# Recognition of a Peptidase C51 Domain by a Minibinder

The target is a peptidase C51 domain-containing protein from Acetobacteraceae.

Target sequence: MHYVSHTRYSEHQRIEAEFRHSRLQCVPYAREVSHIDITGDAFLWWAKAAGRYARGNTPHVGAVLNFRPIHRMPLGHVAVVTAVLDSRTILVTQANWVPGTITNDVTVQDVSPDNNWTEVRVELGNSSALGSIYPTYGFIYKSAPIETVIARNGGSGNEVAEAPVSRPVAAEAPNRNLQ

Starting binder: MEEELKALEKQDEMWFDEFMKMIEDYEENAGDDPNSEEAKEYFKAMDNMAEALVEIEEDIEELKKKIAAAQ

Backbone model:
Amino acid sequence: MHYVSHTRYSEHQRIEAEFRHSRLQCVPYAREVSHIDITGDAFLWWAKAAGRYARGNTPHVGAVLNFRPIHRMPLGHVAVVTAVLDSRTILVTQANWVPGTITNDVTVQDVSPDNNWTEVRVELGNSSALGSIYPTYGFIYKSAPIETVIARNGGSGNEVAEAPVSRPVAAEAPNRNLQ
Amino acid sequence: MEEELKALEKQDEMWFDEFMKMIEDYEENAGDDPNSEEAKEYFKAMDNMAEALVEIEEDIEELKKKIAAAQ
């Protein structure tokens, strides 16, 4: 099933049409869909987001899930969240996960022990089955980091800000202002 | 061909380990400011290593296909 609900439908379909006739890459597609303006290979997005975009371990629609490098995917990968179905299940849209294609409504399941999305399984094509476990950095959000907002405003009134990630290890590109 | 494959797989493992260390080194030494000249030099080096890894993985897959076809 290849559709996107809600108000972004026509923009998403325009972007898909544009990318179907060019050499597909996950990064330019994710940038166009998410409006998170980071360039370069996917494994660098987490680092480049520091100080510019908020980062965390909670899925939000429009956020970018950033996969870590592994042997068979040394450039990493990026996918854009299109739905949050429950505490451990989201749908994403992405280019080049299946080489040369755009895939929509792809199920991604969090299998990390702490529900922090650092270990995920991704739906195998044409089936409801989930594939291997992939490590991630976490999510990059369109919003500015809370520390940047606090520093600019003198630290006032940011009760609804995206929470800093307080877990150990797997998101090892933390915002330096947290330490 | 089997010996060549083992050599490529060993090289790939070593290069991937070096690549991951380079990412960690960046985070420790230049992670403060991704726009600094030091960070940009790290990004160039990491991009070059990532490209080399893609190439060796393609060589490995091509060799595996040749071995399978000789079966």

All structures and binding changes here come from a computational model judging predicted interfaces, not from measurement.

## The binder's second helix and the target's loops

Round 1 changes the binder's glutamate 57 to aspartate. Taken on its own, the substitution appears neutral for predicted binding, and the starting design remains the parent sequence. Glu57 grazes target His71, while the shorter Asp57 grazes target Pro74 in a shifted pose that parts binder Pro34 from target Lys48. Neither acid seems to contribute much.

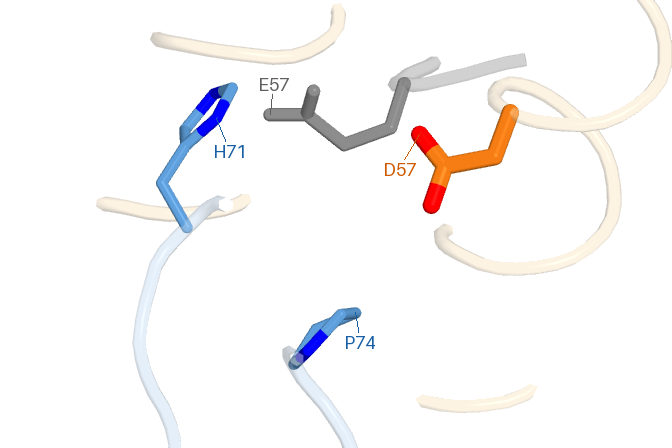
Glutamate 57 to aspartate, with the old side chain gray, the new one orange, and target His71 and Pro74 blue. Here and below, any dashes link polar atoms that lie close in one sampled model; the description keeps to bonds found in a majority of the models.

Round 2 changes isoleucine 23 to valine, aspartate 47 to leucine and valine 54 to isoleucine. The computed verdict is strongly unfavorable. In the parent sequence, Ile23 rests on target Phe43, Val54 meets target Leu75, and Asp47 lies near the like charge of target Asp41. Although leucine removes that charge, the variant cannot be placed reliably.

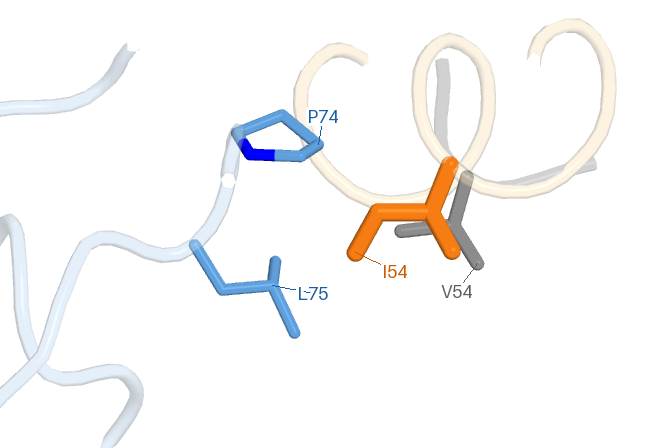
Valine 54 to isoleucine, overlaid on the parent pose, with target Pro74 and Leu75.

Round 3 changes phenylalanine 16 to tyrosine, tyrosine 26 to arginine, aspartate 32 to arginine and aspartate 47 to phenylalanine. The binder is predicted to fall far short of the parent sequence. On the first helix, Phe16 covers target Pro69, Ile70 and His71, and Tyr26 meets target Ala47. Added polarity may spoil this packing, but no dependable pose emerges to show it.

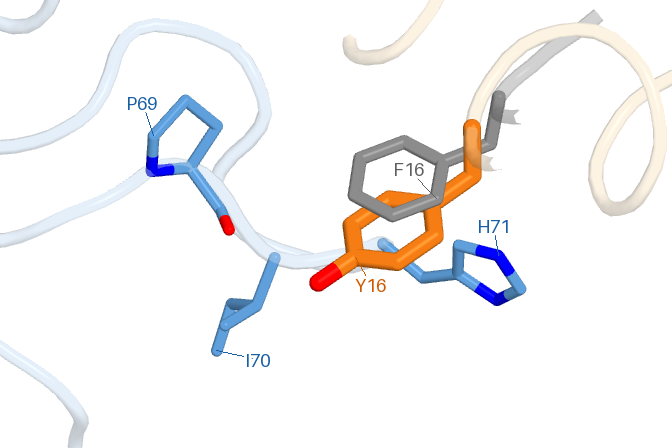
Phenylalanine 16 to tyrosine, overlaid on the parent pose, with target Pro69, Ile70 and His71.

Round 4 changes only aspartate 47 to glutamate. Judged against the parent sequence, the modelled hold is looser, and the pose becomes uncertain. The longer side chain keeps its negative charge, which in this setting may be harder to accommodate beside target Asp41.

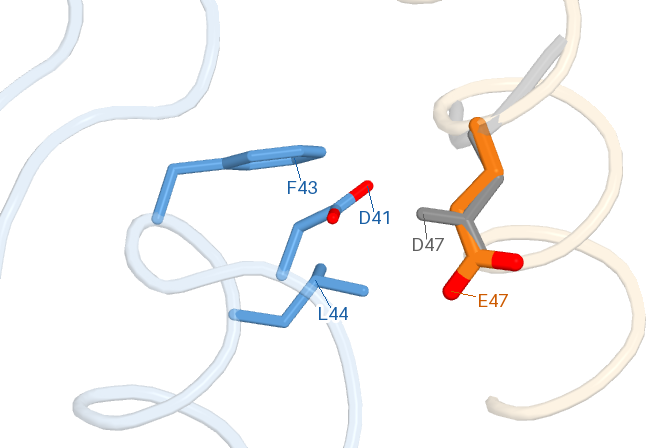
Aspartate 47 to glutamate, overlaid on the parent pose, with target Asp41, Phe43 and Leu44.

## The nonpolar surface around target Phe43 and Pro69

Round 5 changes tyrosine 26 to histidine, and aspartate 32, phenylalanine 43 and alanine 50 each to leucine. Under these substitutions, predicted affinity drops sharply, with no clear docking arrangement. Binder Phe43 normally lies against target Leu44 and Lys48, and Ala50 against the target's own Phe43. Losing the binder's ring or crowding the alanine site could each be costly.

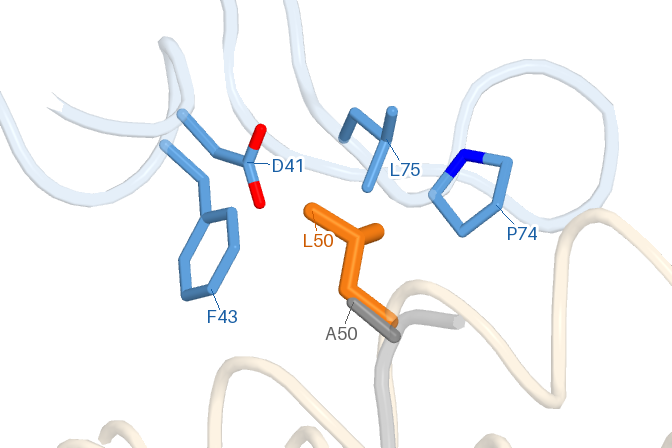
Alanine 50 to leucine, overlaid on the parent pose, with target Asp41, Phe43, Pro74 and Leu75.

Round 6 changes phenylalanine 16 to tryptophan, phenylalanine 19 to isoleucine, isoleucine 23 to tryptophan and glycine 31 to aspartate. Taken together, they strongly disfavor predicted binding. Phe19 and Ile23 share target Phe43 in the parent sequence, so reshaping both may disrupt a close fit, though the new contacts are unresolved.

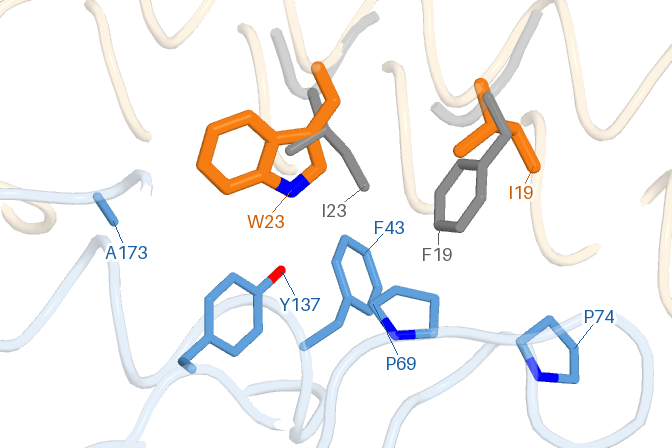
Isoleucine 23 to tryptophan and phenylalanine 19 to isoleucine, overlaid on the parent pose, with target Phe43, Pro69 and Pro74.

Round 7 changes phenylalanine 16 to glutamine, proline 34 to isoleucine, phenylalanine 43 to tryptophan and valine 54 to lysine. The modelled verdict is heavily unfavorable, and no trustworthy pose results. Glutamine and lysine probably make poor partners for target Pro69, Ile70 and Leu75, which previously meet hydrocarbon side chains.

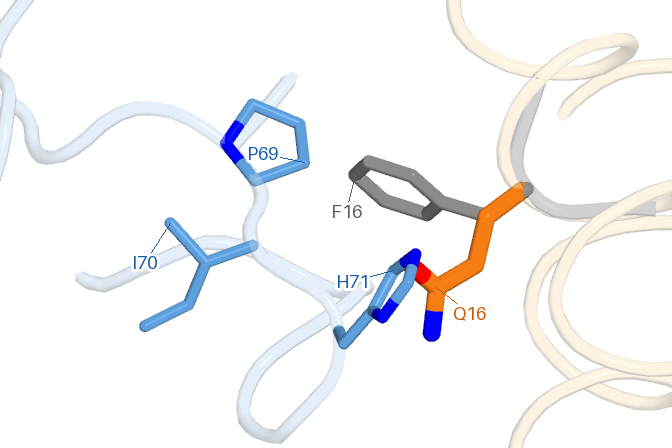
Phenylalanine 16 to glutamine, overlaid on the parent pose, with target Pro69, Ile70 and His71.

Round 8 changes phenylalanine 19 to tryptophan, isoleucine 23 to methionine and methionine 46 to tyrosine. This binder is expected to underperform the parent sequence. All three original residues touch target Phe43, and their replacements yield no settled pose, suggesting little room for larger rings there.

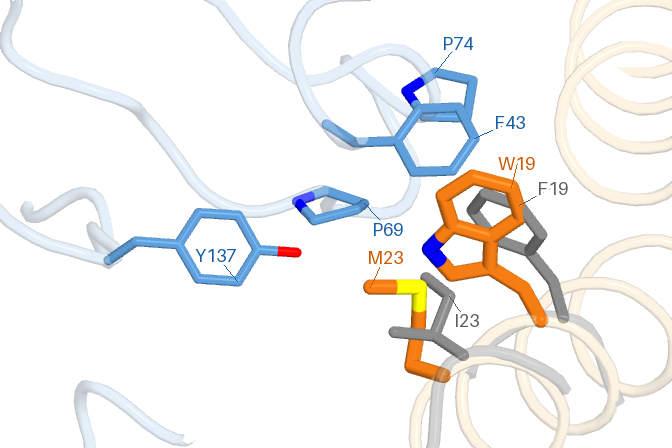
Phenylalanine 19 to tryptophan and isoleucine 23 to methionine, overlaid on the parent pose, with target Phe43, Pro69 and Pro74.

## The binder's loop and the interface rim

Round 9 changes glycine 31 to aspartate, proline 34 to leucine, aspartate 47 to isoleucine and leucine 53 to tyrosine. Against the parent sequence, the predicted grip is much looser. Pro34 originally meets target Lys48, and Leu53 target Pro74. Replacing glycine and proline may reshape the binder's loop, but without a reliable pose the cause stays open.

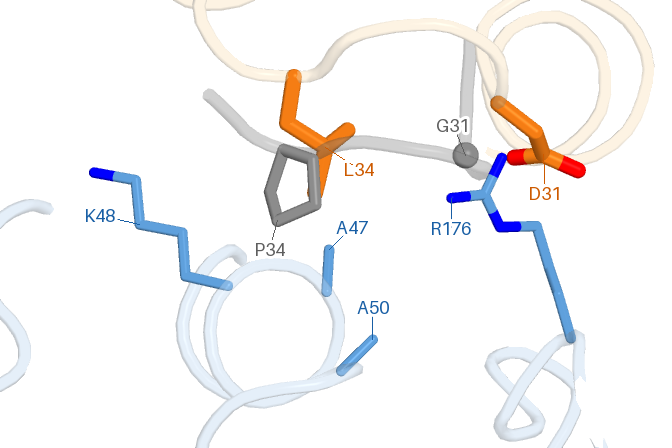
Proline 34 to leucine and glycine 31 to aspartate, overlaid on the parent pose, with target Ala47 and Lys48.

Round 10 changes aspartate 12 to threonine, phenylalanine 16 to serine, proline 34 to glutamate and glutamate 57 to glutamine. Computed affinity falls steeply, and the placement is uncertain. Asp12 and Glu57 only brush target His71 beforehand, so losing the broad Phe16 ring is a likelier cause.

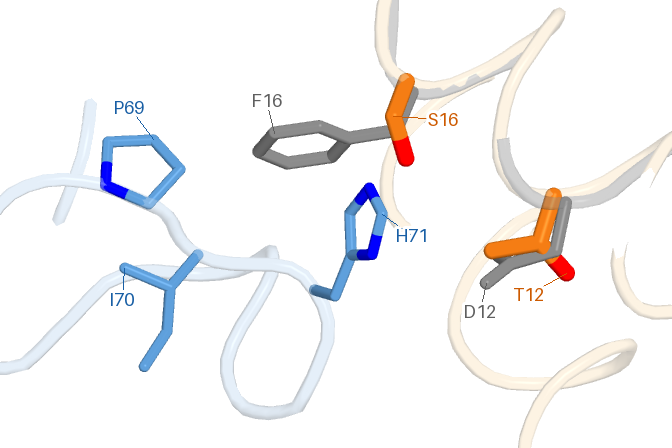
Phenylalanine 16 to serine and aspartate 12 to threonine, overlaid on the parent pose, with target Pro69, Ile70 and His71.

Round 11 changes glutamate 13 to aspartate, isoleucine 23 to aspartate, aspartate 33 to asparagine and aspartate 47 to tryptophan. As a set, they greatly disfavor modelled binding and leave no credible pose. A charge facing target Phe43, or a bulky ring beside target Asp41, could be responsible.

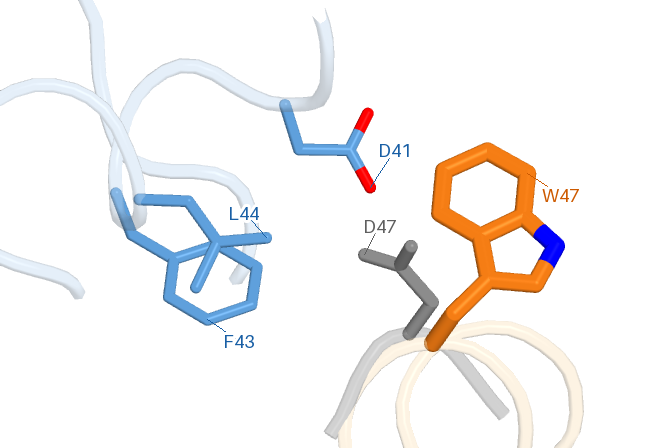
Aspartate 47 to tryptophan, overlaid on the parent pose, with target Asp41, Phe43 and Leu44.

## Around target His71 and Asp41

Round 12, still built on the starting design, changes glutamate 13 to aspartate alone. The predicted verdict is favorable, and the variant becomes the parent sequence. Both acids merely skim target His71, so their contacts do not explain the gain.

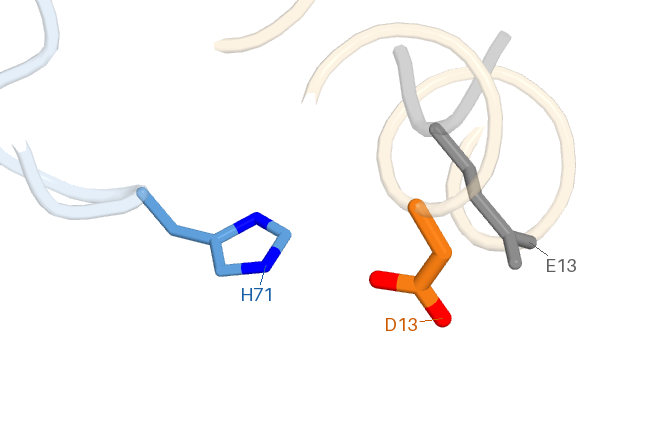
Glutamate 13 to aspartate, with target His71.

Round 13 changes phenylalanine 16 to glutamate, phenylalanine 43 to tyrosine and glutamate 57 to lysine. The binder is computed to trail the parent sequence by far, with no well-defined pose. In that parent, binder Phe43 spans target Leu44, Ala47 and Lys48, and Glu57 leans on target His71. Either contact may suffer, and a carboxylate probably cannot replace the Phe16 ring.

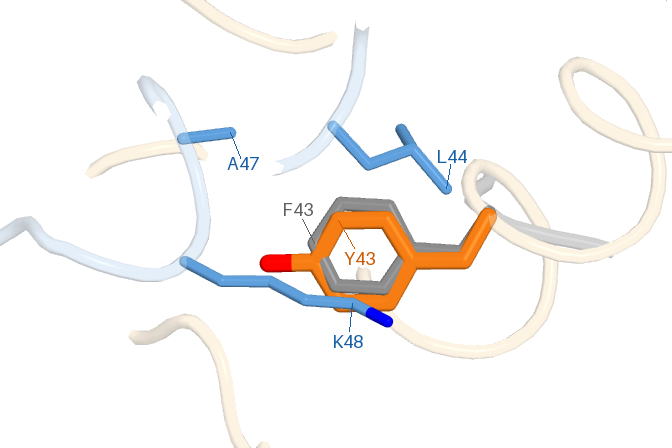
Phenylalanine 43 to tyrosine, overlaid on the parent pose, with target Leu44, Ala47 and Lys48.

Round 14 changes phenylalanine 16 to threonine, glutamate 27 to leucine and valine 54 to threonine. The modelled hold is far looser than that of the parent sequence, and the binder docks differently. Thr16 has no lasting contact, position 27 moves from grazing target Tyr137 to covering target Ile70, His71 and Pro74, and position 54 leaves target Leu75 for Ala47. The new contacts apparently fail to replace the old.

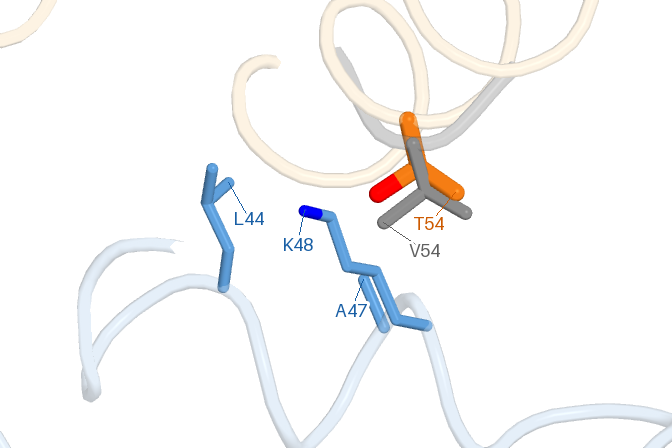
Valine 54 to threonine, with the parent overlaid on the new pose, beside target Leu44, Ala47 and Lys48.

Round 15 changes phenylalanine 16 to tryptophan, glutamate 51 to histidine and glutamate 57 to glutamine. Predicted affinity moves upward, and all three are carried forward. Trp16 keeps the old ring's partners and also reaches target Pro74. Where Glu51 has no stable contact, His51 hydrogen-bonds to target Asp41 and touches target Leu75. Gln57, whose amide can donate a hydrogen bond, now forms one with the backbone of target His71.

The pose shifts, bringing binder Asp12, Phe19 and Pro34 against target His71, Pro74 and Ala47, respectively. Binder Met20, Ile23 and Pro34 release target Pro69, Phe43 and Lys48. No single substitution can claim the gain.

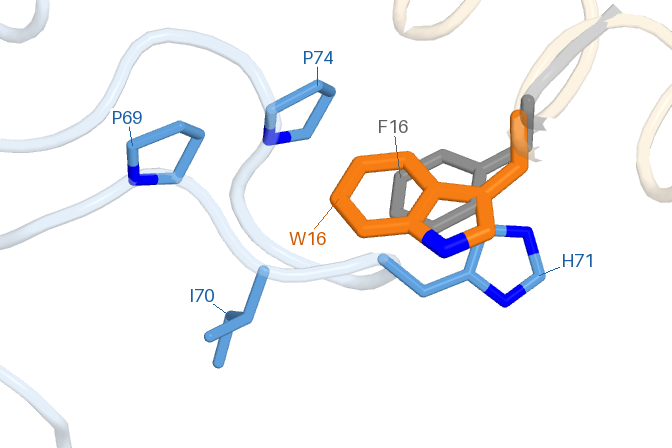
Phenylalanine 16 to tryptophan, with the parent overlaid on the new pose, beside target Pro69, Ile70, His71 and Pro74.

Round 16 changes tryptophan 16 to phenylalanine, isoleucine 56 to valine and lysine 66 to glutamate. Together they appear to disfavor binding in the model and are dropped. The smaller ring loses target Pro69 and Pro74, while positions 56 and 66 stay off the interface. This points to a benefit from tryptophan, although the other two could act indirectly.

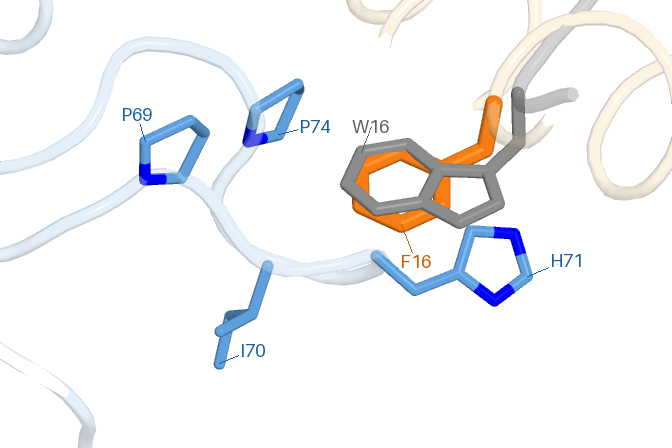
Tryptophan 16 to phenylalanine, with target Pro69, Ile70, His71 and Pro74.

Round 17 changes asparagine 35 to serine, aspartate 47 to glutamate, glutamate 55 to aspartate and glutamate 61 to alanine. The computed verdict is favorable, and all four are kept. In a shifted pose, Glu47 remains near the charge of target Asp41 but hydrogen-bonds to its backbone and lies against target Asp41, Phe43 and Leu44. The other three make no persistent contact. Since Glu47 alone fares worse in round 4, any benefit from it probably depends on the surrounding sequence.

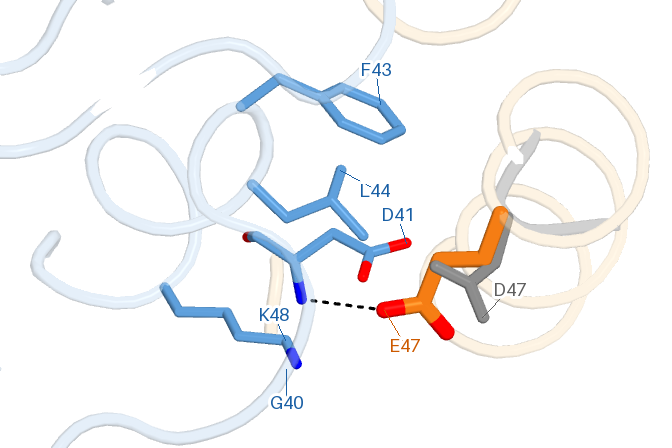
Aspartate 47 to glutamate, with the parent overlaid on the new pose, beside target Asp41, Phe43 and Leu44.

## The whole interface

The round 17 design is the best overall, with a confidently modelled interface and far better predicted binding than the start.

Final binder: MEEELKALEKQDDMWWDEFMKMIEDYEENAGDDPSSEEAKEYFKAMENMAHALVDIQEDIAELKKKIAAAQ

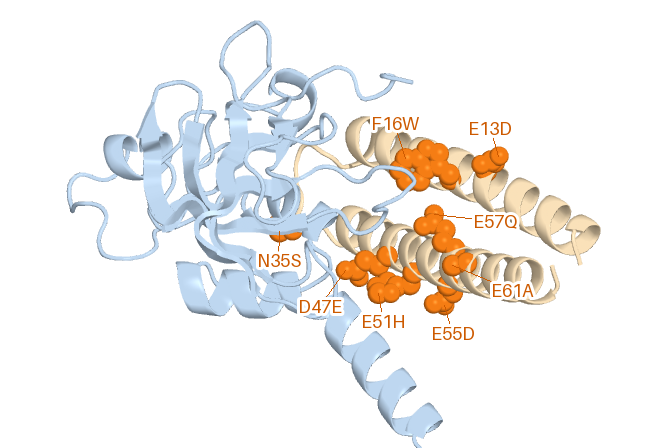
The final complex, with the target pale blue, the binder pale orange and side chains that differ from the start as orange spheres.

The predictions favor a nonpolar center: a large aromatic at binder position 16 across target Pro69, Ile70, His71 and Pro74, and binder Phe19, Met46 and a small Ala50 around target Phe43. Aliphatic Leu53 and Val54 cover the target's Pro74 and Leu75 patch, while binder Tyr26, Pro34 and Phe43 meet the target helix around Ala47. Around this center they favor hydrogen bonds, from Asp12 and Gln57 to target His71 and from Glu47 and His51 to target Asp41.

They disfavor small or polar residues at 16, polar ones at 54, hydrophobic ones at 47, and added bulk or charge against target Phe43. Each of these cautions is an inference from substitutions made in combination.